A phenylalanine exposed on a helix marked the site studied on YjcF, a putative N-acetyltransferase from Pseudomonadota. Around it lay other hydrophobic residues, a glycine-rich loop and several acidic side chains. The binder was a nanobody, numbered here sequentially along its chain. All structures and outcomes were computed, and none was measured experimentally.

Target sequence: MKNKLNGAWNTFDALSPRDVHDLLKLRQDVFMLEQDCLFPEIDGNDPDTEHYLLRDAETGALAGAIRLSSSDDGAVRIGRVVVAQSHRGLGLGRDLMLAGMEKARQIAPSGQVHLSAQAHLEKFYASLGFRTVSEVYLEDDIPHIDMIASH

Starting nanobody: DVQLVESGGGLVQPGGSLRLSCAASGRPVSRNVNGWFRQAPGKEREFVVAIGPTGDTYDAVSLEGRFTISRDNAKNTVYLQINSLRPEDTAVYYCASLVPPGFYEPTSEEFYLYWGQGTLVTVSS

Predicted structure:
């Protein structure tokens, strides 16, 4: 049974200190601790990007998040797509991606959306309108591909 | 490169118990999500249980808690304990694993990268 979830886009400056804490804790828990990967997860770019925070309506817990940035050429990059352990198995990754793609249509209606994915997930992202645009490459010994979607 | 080898399948009587093993190589089981799927004759493959790197488990609700996943990191092996076996549990059981991205659906086979060849469990009617 899935609790009601509330999602909202925020500029970084609109995030409360609690929102920033929860966001960074979630990203640390998943990208560094669960993945057992030491890297500069806080990369200096959060202040200049848009953030979608998906919260459990009953508990207030941060269930998932994504980060969306745009470049000078109108391209949009979706990154930092994360779902909390407590909320996995509920299809939230697809929900987060759909929210990101809708936001991208709003801010860059003629641009492309870019992401990097583990290569075996090509079909998942293809079902959302992405296509592969790179050769397979390794990141931490795991095959990856770059993908784009157009509006 | 990860390889997964299942063992422990066989013929059991209704109400009995069985433990399946999945020996892994290539990566520590503690760094992956490890899951069990099954495919009964004439049916689609379905999710059974999974365990994440931090020890959290995910169970198929329809199986009423009769299936328990565990792991032994020192032996790099994942286990499936099946209790109160029923004839409808007859299936080929597959061990699978994925390297966790920022999100994944442990119940969806499309997220699993590595698969074993399967082991047959037959429950006599």
């Amino acid at each position: 049974m899935k609790n009601k979830l509330n999602g909202a886009w925020n500029t970084f400056d609109a995030l409360s200190p609690r929102d920033v804490h929860d966001l960074l804790k979630l990203r640390q828990d998943v990208f560094m601790l669960e993945q057992d990967c030491l890297f500069p997860e806080i990369d200096g770019n959060d202040p200049d990007t848009e953030h979608y925070l998906l919260r459990d309506a009953e508990t207030g817990a941060l269930a998932g998040a994504i980060r969306l940035s745009s470049s000078d050429d109108g391209a949009v990059r979706i990154g930092r797509v994360v779902v909390a352990q407590s909320h996995r198995g509920l299809g939230l990754g697809r929900d987060l991606m759909l929210a990101g793609m809708e936001k991208a249509r709003q801010i860059a209606p003629s641009g492309q959306v870019h992401l990097s994915a583990q290569a075996h997930l090509e079909k998942f992202y293809a079902s959302l309108g992405f296509r592969t645009v790179s050769e397979v490459y390794l990141e931490d010994d795991i095959p990856h591909i770059d993908m784009i979607a157009s509006h | 490169d990860v390889q997964l080898v299942e063992s422990g399948g066989g013929l059991v009587q209704p109400g009995g118990s069985l433990r399946l093993s999945c020996a892994a190589s290539g990566r520590p089981v503690s760094r992956n999500v490890n899951g069990w799927f099954r495919q009964a004759p004439g049916k689609e493959r379905e999710f059974v249980v999974a365990i994440g790197p931090t020890g959290d488990t995910y169970d198929a609700v329809s199986l009423e808690g009769r299936f328990t996943i565990s792991r032994d990191n020192a032996k790099n092996t994942v286990y499936l304990q099946i209790n109160s076996l029923r004839p409808e549990d007859t299936a080929v059981y597959y061990c699978a694993s994925l390297v966790p991205p920022g999100f994944y659906e442990p119940t969806s086979e499309e997220f699993y990268l590595y698969w074993g060849q399967g082991t047959l469990v037959t429950v006599s009617s």

In the starting model, the nanobody's CDR3 loop supplied most of the interface, including the contacts with that phenylalanine, the target's Phe124. Each variant was made from, and compared with, the best design so far, called the working design.

## Variant 1: position 110

Glu110Leu, in CDR3, was predicted to be harmless, ranking about level with the starting design. The glutamate had rested against the target's Phe124, whereas leucine lay against the neighbouring Lys123. One packing contact apparently stood in for another, and the substitution was not kept.

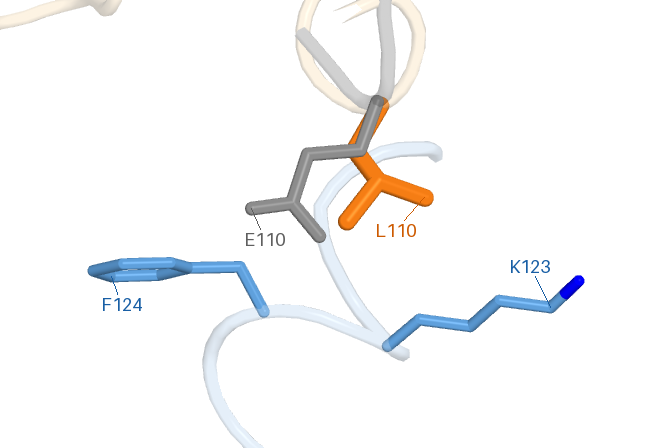
Glu110Leu beside the target's Lys123 and Phe124, with the old side chain in gray, the new one in orange and target residues in blue. These views use one predicted model apiece and draw its polar contacts as dashes; some don't hold up in repeat predictions, and the text doesn't count them.

## Variant 2: position 56

The CDR2 substitution Asp56Asn left the ranking essentially unchanged. Aspartate had hydrogen-bonded to and packed against the target's Gln85, which asparagine only grazed. That contact therefore seemed dispensable, although the working design retained it.

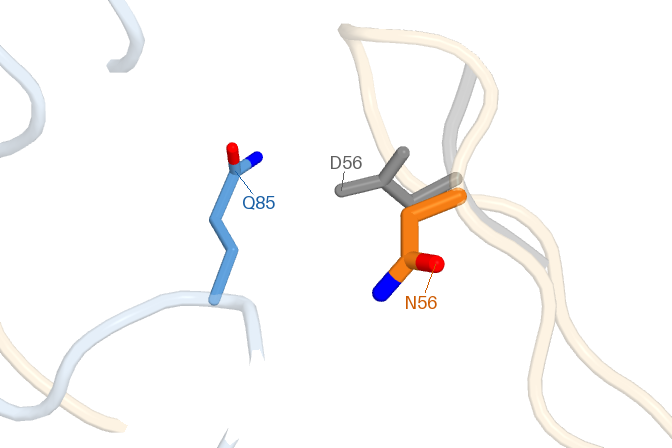
Asp56Asn with the target's Gln85.

## Variant 3: positions 53, 101 and 106

Together, Pro53Tyr in CDR2 and Pro101Lys and Pro106Asn in CDR3 ranked far worse. The prolines had met the target at Glu34, Gln35 and Gly89, respectively, and the variant could not be placed reliably. Proline restricts backbone motion, so the loops may have loosened, but no single substitution could be blamed.

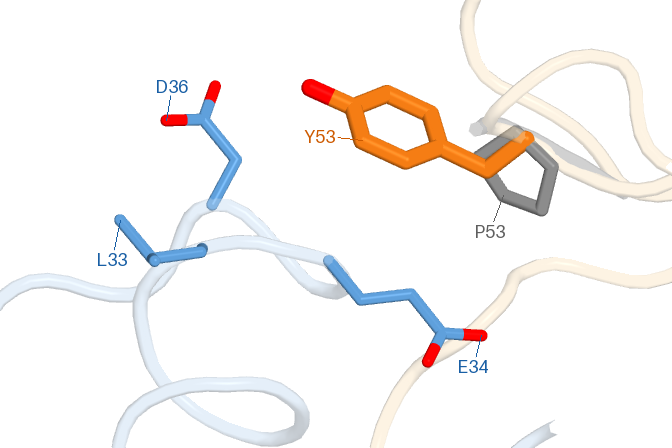
Pro53Tyr near the target's Leu33, Glu34 and Asp36.

## Variant 4: positions 103, 110 and 112

Phe103Asn, Glu110Tyr and Tyr112Gly, all in CDR3, were predicted to be very harmful in combination. The binder's Phe103 had nestled among the target's Val81, Val83, Gly93 and Phe124, while its Tyr112 only brushed the target's His120. No dependable binding arrangement emerged. A small polar residue in that hydrophobic pocket was a plausible cause, though it was not tested alone.

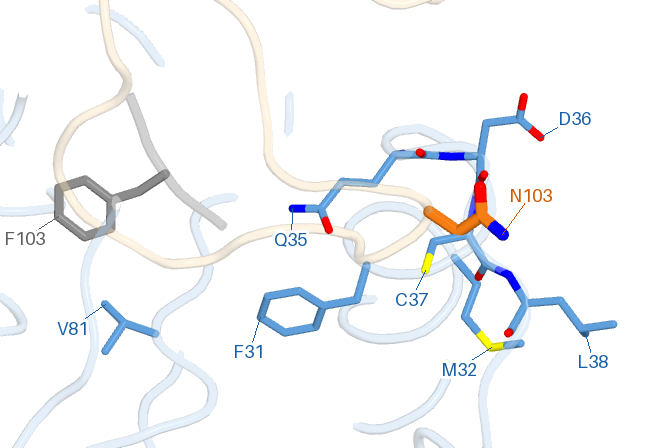
Phe103Asn, laid onto the earlier design's pose, near the target's Phe31, Gln35 and Val81.

## Variant 5: positions 27, 110 and 111

A variant carrying Arg27Lys in CDR1 with Glu110Leu and Phe111Ile in CDR3 ranked much worse. Its position on the target was uncertain. Leucine at 110 had been harmless alone, and the binder's Arg27 had scarcely reached the target's Ile142. Suspicion thus fell on losing the Phe111 ring, which had lain against the target's Leu121 and Phe124.

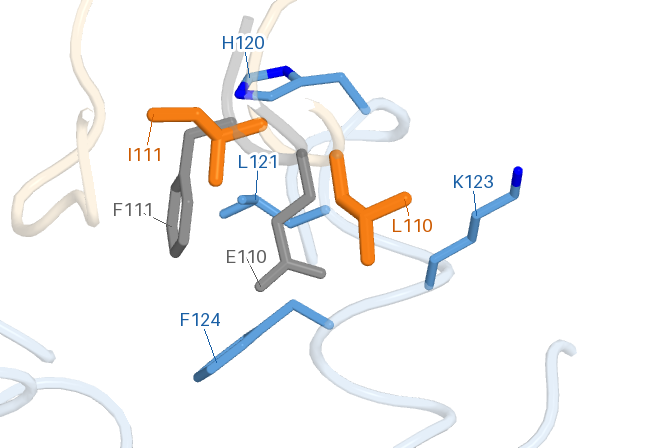
Phe111Ile and Glu110Leu with the target's His120, Leu121, Lys123 and Phe124.

## Variant 6: position 105

On its own, Glu105Thr in CDR3 was predicted to be severely harmful. The glutamate had hydrogen-bonded to the backbone of the target's Gly89, Leu90 and Gly91, and without it the complex was no longer modelled with confidence. Such glycine-rich loops often cradle a negative group with their backbone amides. Threonine, shorter and uncharged, probably could not fill that role.

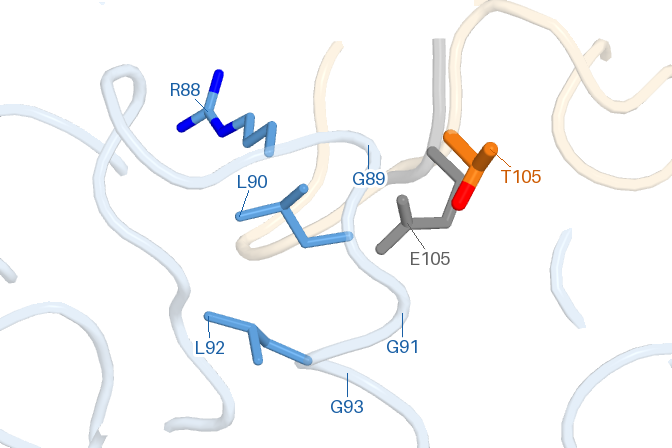
Glu105Thr beside the target's residues Arg88 to Gly93.

## Variant 7: positions 100, 111 and 113

The CDR3 set Pro100Arg, Phe111Lys and Leu113Pro ranked far worse. Originally, the backbone of the binder's Pro100 had bonded to the target's Gln35, and its Leu113 had leaned on the target's His120. No trustworthy complex was obtained. Lysine would suit the hydrophobic surface under position 111 poorly, but removing one proline and adding another could also have reshaped the loop.

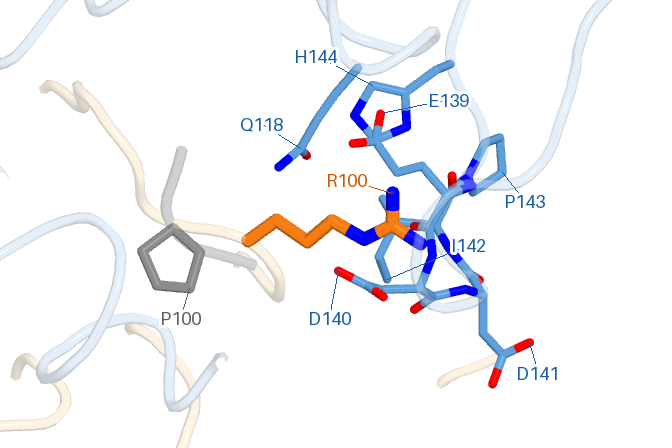
Pro100Arg, laid onto the earlier design's pose, near the target's Gln118 and residues Glu139 to His144.

## Variant 8: positions 53, 56 and 99

Pro53Lys and Asp56Tyr in CDR2, with Val99Ser in CDR3, were predicted to be harmful. Lysine added a salt bridge to the target's Asp36 and a hydrogen bond to its Gln35 backbone. Tyrosine lay against the target's Gln85 without the former hydrogen bond, and serine preserved the valine's contacts.

Elsewhere, the binder's Pro101 and Gly102 lost their backbone bonds to the target's Gln35 and Val83, and its Glu105 traded the target's Gly91 for Gly93 as a bonding partner. These shifts in CDR3 may have outweighed the gains.

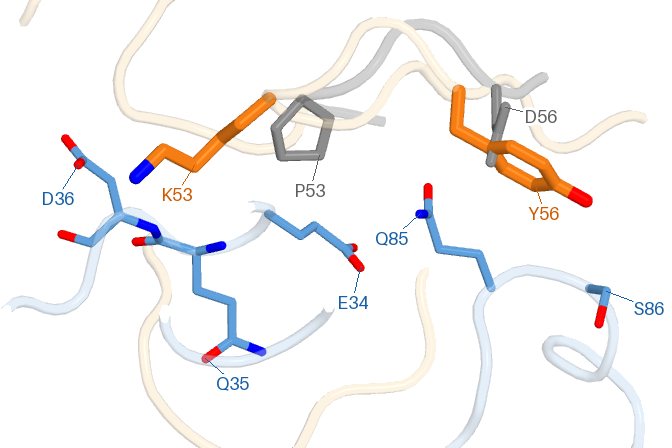
Pro53Lys and Asp56Tyr with the target's Glu34, Gln35, Asp36 and Gln85.

## Variant 9: position 106

Pro106Thr ranked worse than the working design. The CDR3 proline had sat against the target's Gly89, and the threonine variant gave no convincing placement. The rigid ring may have helped to aim the binder's adjacent Glu105 into the glycine-rich loop.

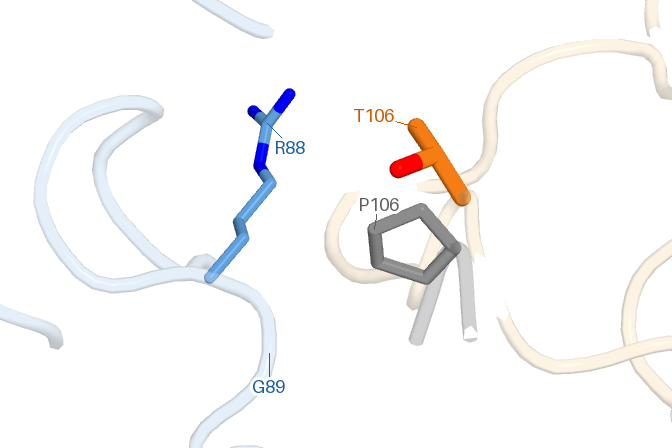
Pro106Thr beside the target's Arg88 and Gly89.

## Variant 10: position 54

Thr54Ala, in CDR2, was predicted to be harmless and made no real difference to the ranking. Alanine could not reproduce the threonine's hydrogen bond to the target's Gln85. The binder's Asp56 also lost its bond there and came close to the target's like-charged Glu34. Bonding to Gln85 again appeared to matter little, and the working design stayed as it was.

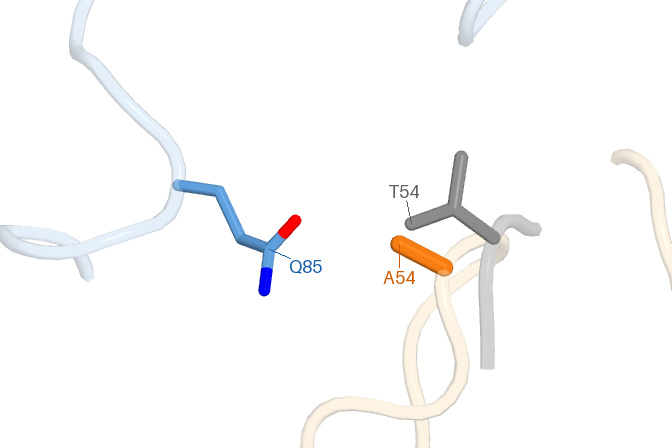
Thr54Ala with the target's Gln85.

## Variant 11: positions 102, 111 and 113

Combining Gly102Thr, Phe111His and Leu113Ile in CDR3 gave a design that ranked far worse. The binder's Gly102 had paired backbone to backbone with the target's Val83, an approach that a branched side chain might obstruct. Histidine also made position 111 more polar. With the modelled complex unreliable, these explanations could not be separated.

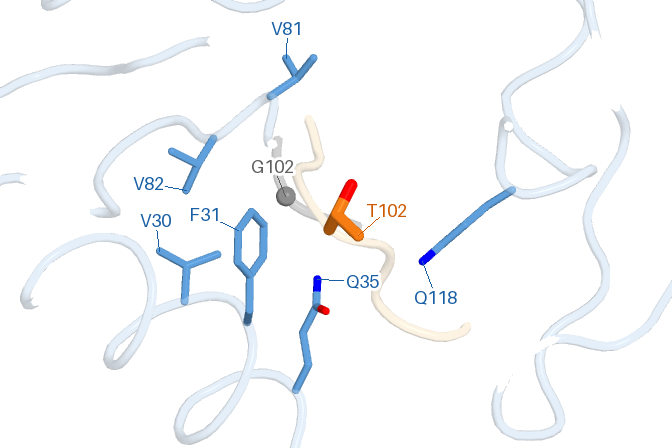
Gly102Thr near the target's Phe31, Gln35, Val81 and Val82.

## Variant 12: positions 53, 105 and 112

Pro53Tyr in CDR2, joined by Glu105Ala and Tyr112Asn in CDR3, was predicted to be highly harmful. The binder found no well-defined position. Alanine offered no side-chain group to bond with the target's glycine-rich loop, so the result agreed with Glu105Thr, although the other substitutions may have contributed.

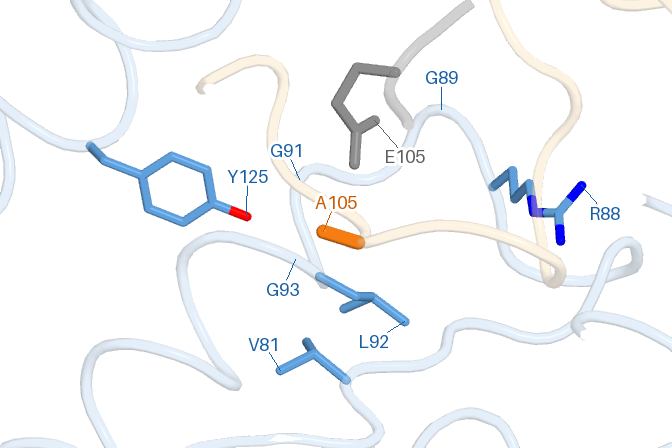
Glu105Ala, laid onto the earlier design's pose, near the target's Arg88, Gly89, Gly91 and Gly93.

## Variant 13: positions 56, 100 and 112

With Asp56Arg in CDR2 and Pro100Leu and Tyr112Glu in CDR3, the nanobody ranked much worse. The prediction left its placement unresolved. Position 56 had tolerated asparagine, and the binder's Tyr112 had made little contact. Losing the constraint of Pro100 beside the target's Gln35 was one possible cause, but the contacts did not settle the matter.

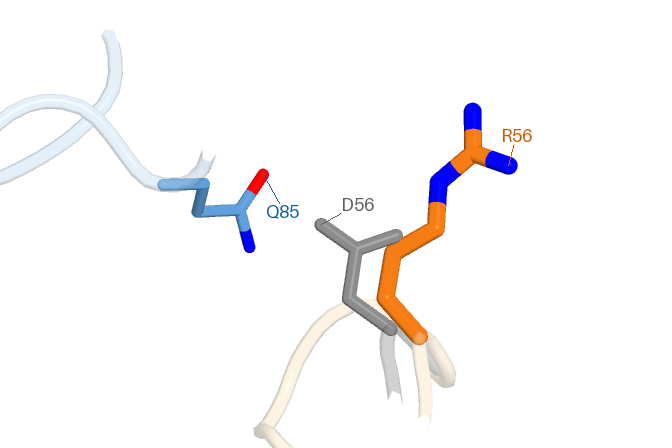
Asp56Arg, laid onto the earlier design's pose, with the target's Gln85.

## Variant 14: positions 105, 106 and 110

The CDR3 substitutions Glu105Trp, Pro106Ser and Glu110Val were jointly predicted to be very harmful. No credible complex was modelled. Both residues facing the target's Gly89 had been replaced, and each had already proved sensitive alone. A bulky, uncharged tryptophan was unlikely to substitute for a carboxylate among backbone amides.

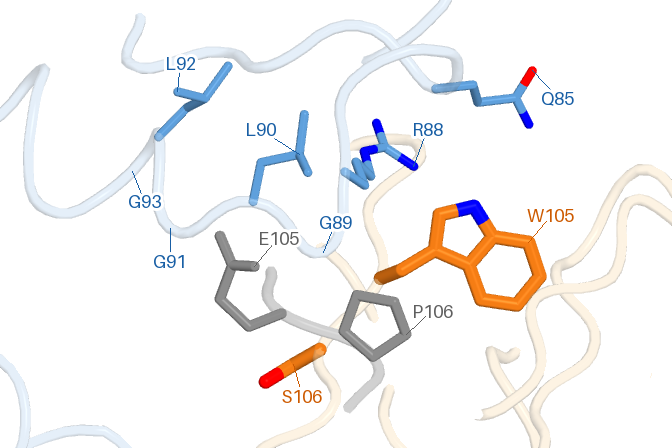
Glu105Trp and Pro106Ser, laid onto the earlier design's pose, beside the target's residues Arg88 to Gly93.

## Variant 15: position 101

Pro101Thr, in CDR3, ranked better. Threonine kept the backbone hydrogen bond to the target's Gln35 and added packing against its Gln118. The binder's Tyr104 also settled against the target's Glu34, while its Asp56 and Pro100 lost hydrogen bonds. The new packing, or a freer backbone, may have accounted for the gain. This variant became the working design.

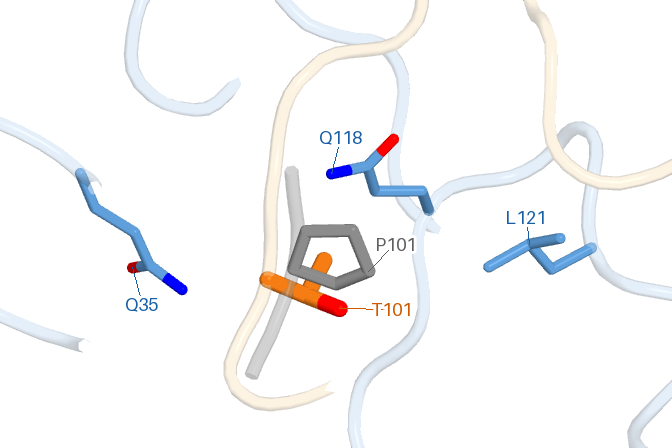
Pro101Thr with the target's Gln35, Gln118 and Leu121.

## Variant 16: positions 32, 101 and 113

Asn32Gly in CDR1, with Thr101Arg and Leu113Ala in CDR3, was predicted to be helpful. Arginine gave up the threonine's contacts and formed a salt bridge with the target's Asp140. Alanine still rested on the target's His120, and position 32 made no lasting contact before or after. The backbone of the binder's Gly102 switched from the target's Val83 to Gln35.

A long, positive side chain suited this acidic region and offered the likeliest explanation, although it was not isolated. All three substitutions were carried forward.

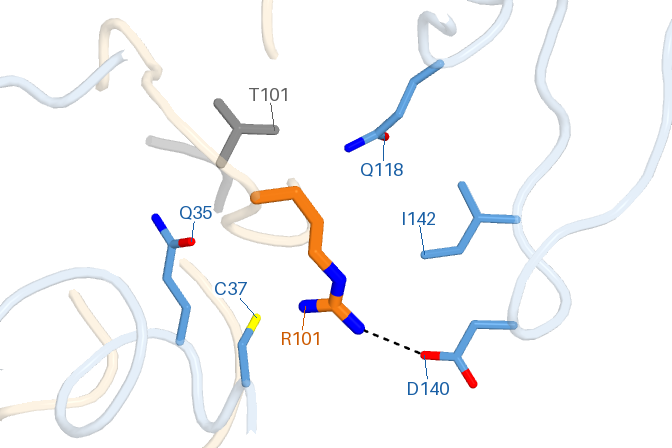
Thr101Arg with the target's Gln35, Cys37, Gln118, Asp140 and Ile142.

## Variant 17: position 99

Val99Ala ranked worse than the updated working design. This CDR3 valine had packed against the target's Ile142 and bonded through its backbone to the target's Gln118, whereas alanine hardly reached either. The binder's Arg101 gained contact with Ile142, apparently without compensating. Alanine was probably too small to hold this stretch in place, and valine was retained.

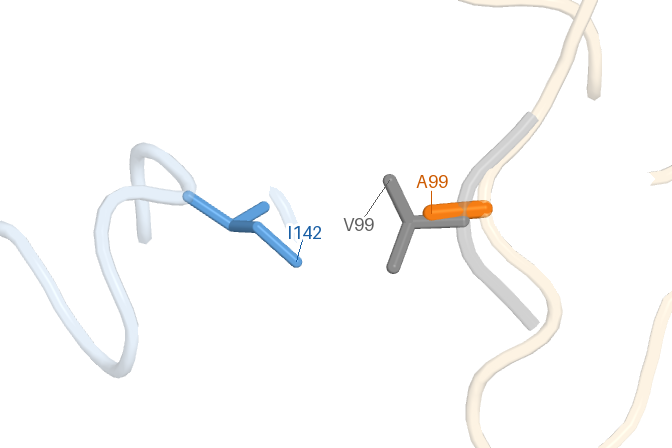
Val99Ala beside the target's Ile142.

## Variant 18: positions 98, 104 and 110

Leu98Ala, Tyr104Trp and Glu110Met, all in CDR3, together ranked better. Methionine lay against both Lys123 and Phe124 of the target, where glutamate had packed against only Phe124. Tryptophan lost the tyrosine's hydrogen bonds to the target's Glu34 and Arg88, and alanine at 98 merely skimmed the target's His120. Meanwhile, the binder's Asp56 gained a salt bridge to Arg88, despite nearing Glu34, and its Arg101 bonded to the target's Gln35 backbone.

Methionine's flexible, nonpolar chain may have helped, but the credit belonged to the set, which was adopted whole.

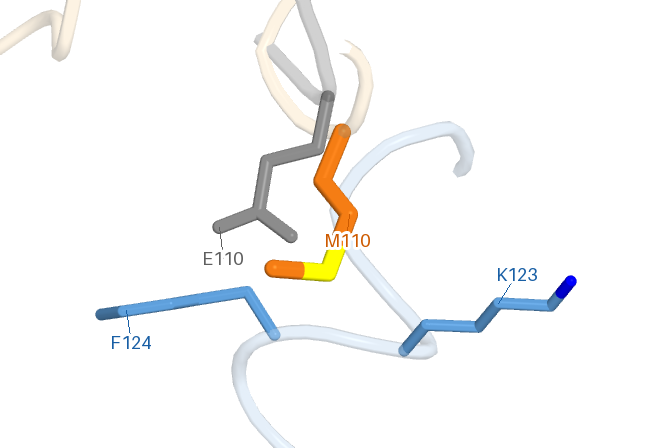
Glu110Met with the target's Lys123 and Phe124.

## The resulting design

Variant 18 was the best design overall, ranking far better than the start, with a confidently predicted interface. It differed from the starting nanobody by Asn32Gly, Leu98Ala, Pro101Arg, Tyr104Trp, Glu110Met and Leu113Ala.

Final nanobody: DVQLVESGGGLVQPGGSLRLSCAASGRPVSRGVNGWFRQAPGKEREFVVAIGPTGDTYDAVSLEGRFTISRDNAKNTVYLQINSLRPEDTAVYYCASAVPRGFWEPTSEMFYAYWGQGTLVTVSS

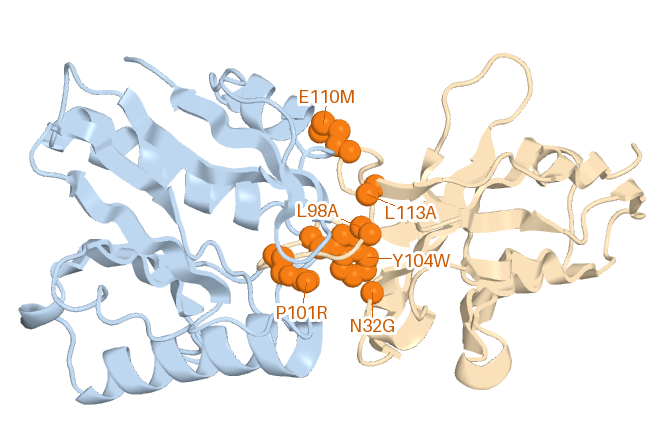
The final complex, with the target in pale blue, the binder in pale orange and side chains that differ from the start as orange spheres.

## What the target wanted from a binder

The predictions favored an interface carried by CDR3. Single substitutions supported glutamate at binder position 105 for the target's glycine-rich loop, proline beside it at 106, and valine at 99 against the target's Ile142. Evidence from combined substitutions, and so less certain, favored phenylalanines at 103 and 111 around the target's Phe124, with proline at 100 and glycine at 102. The best models also placed arginine at 101 toward the target's Asp140 and methionine at 110 across its Lys123 and Phe124.

The CDR2 hydrogen bonds to the target's Gln85 appeared optional, and a small residue sufficed at binder position 113. The predictions argued against removing the carboxylate at 105, replacing the proline at 106, shrinking 99 to alanine, making 103 or 111 polar, or adding peripheral contacts at the expense of the fit of CDR3.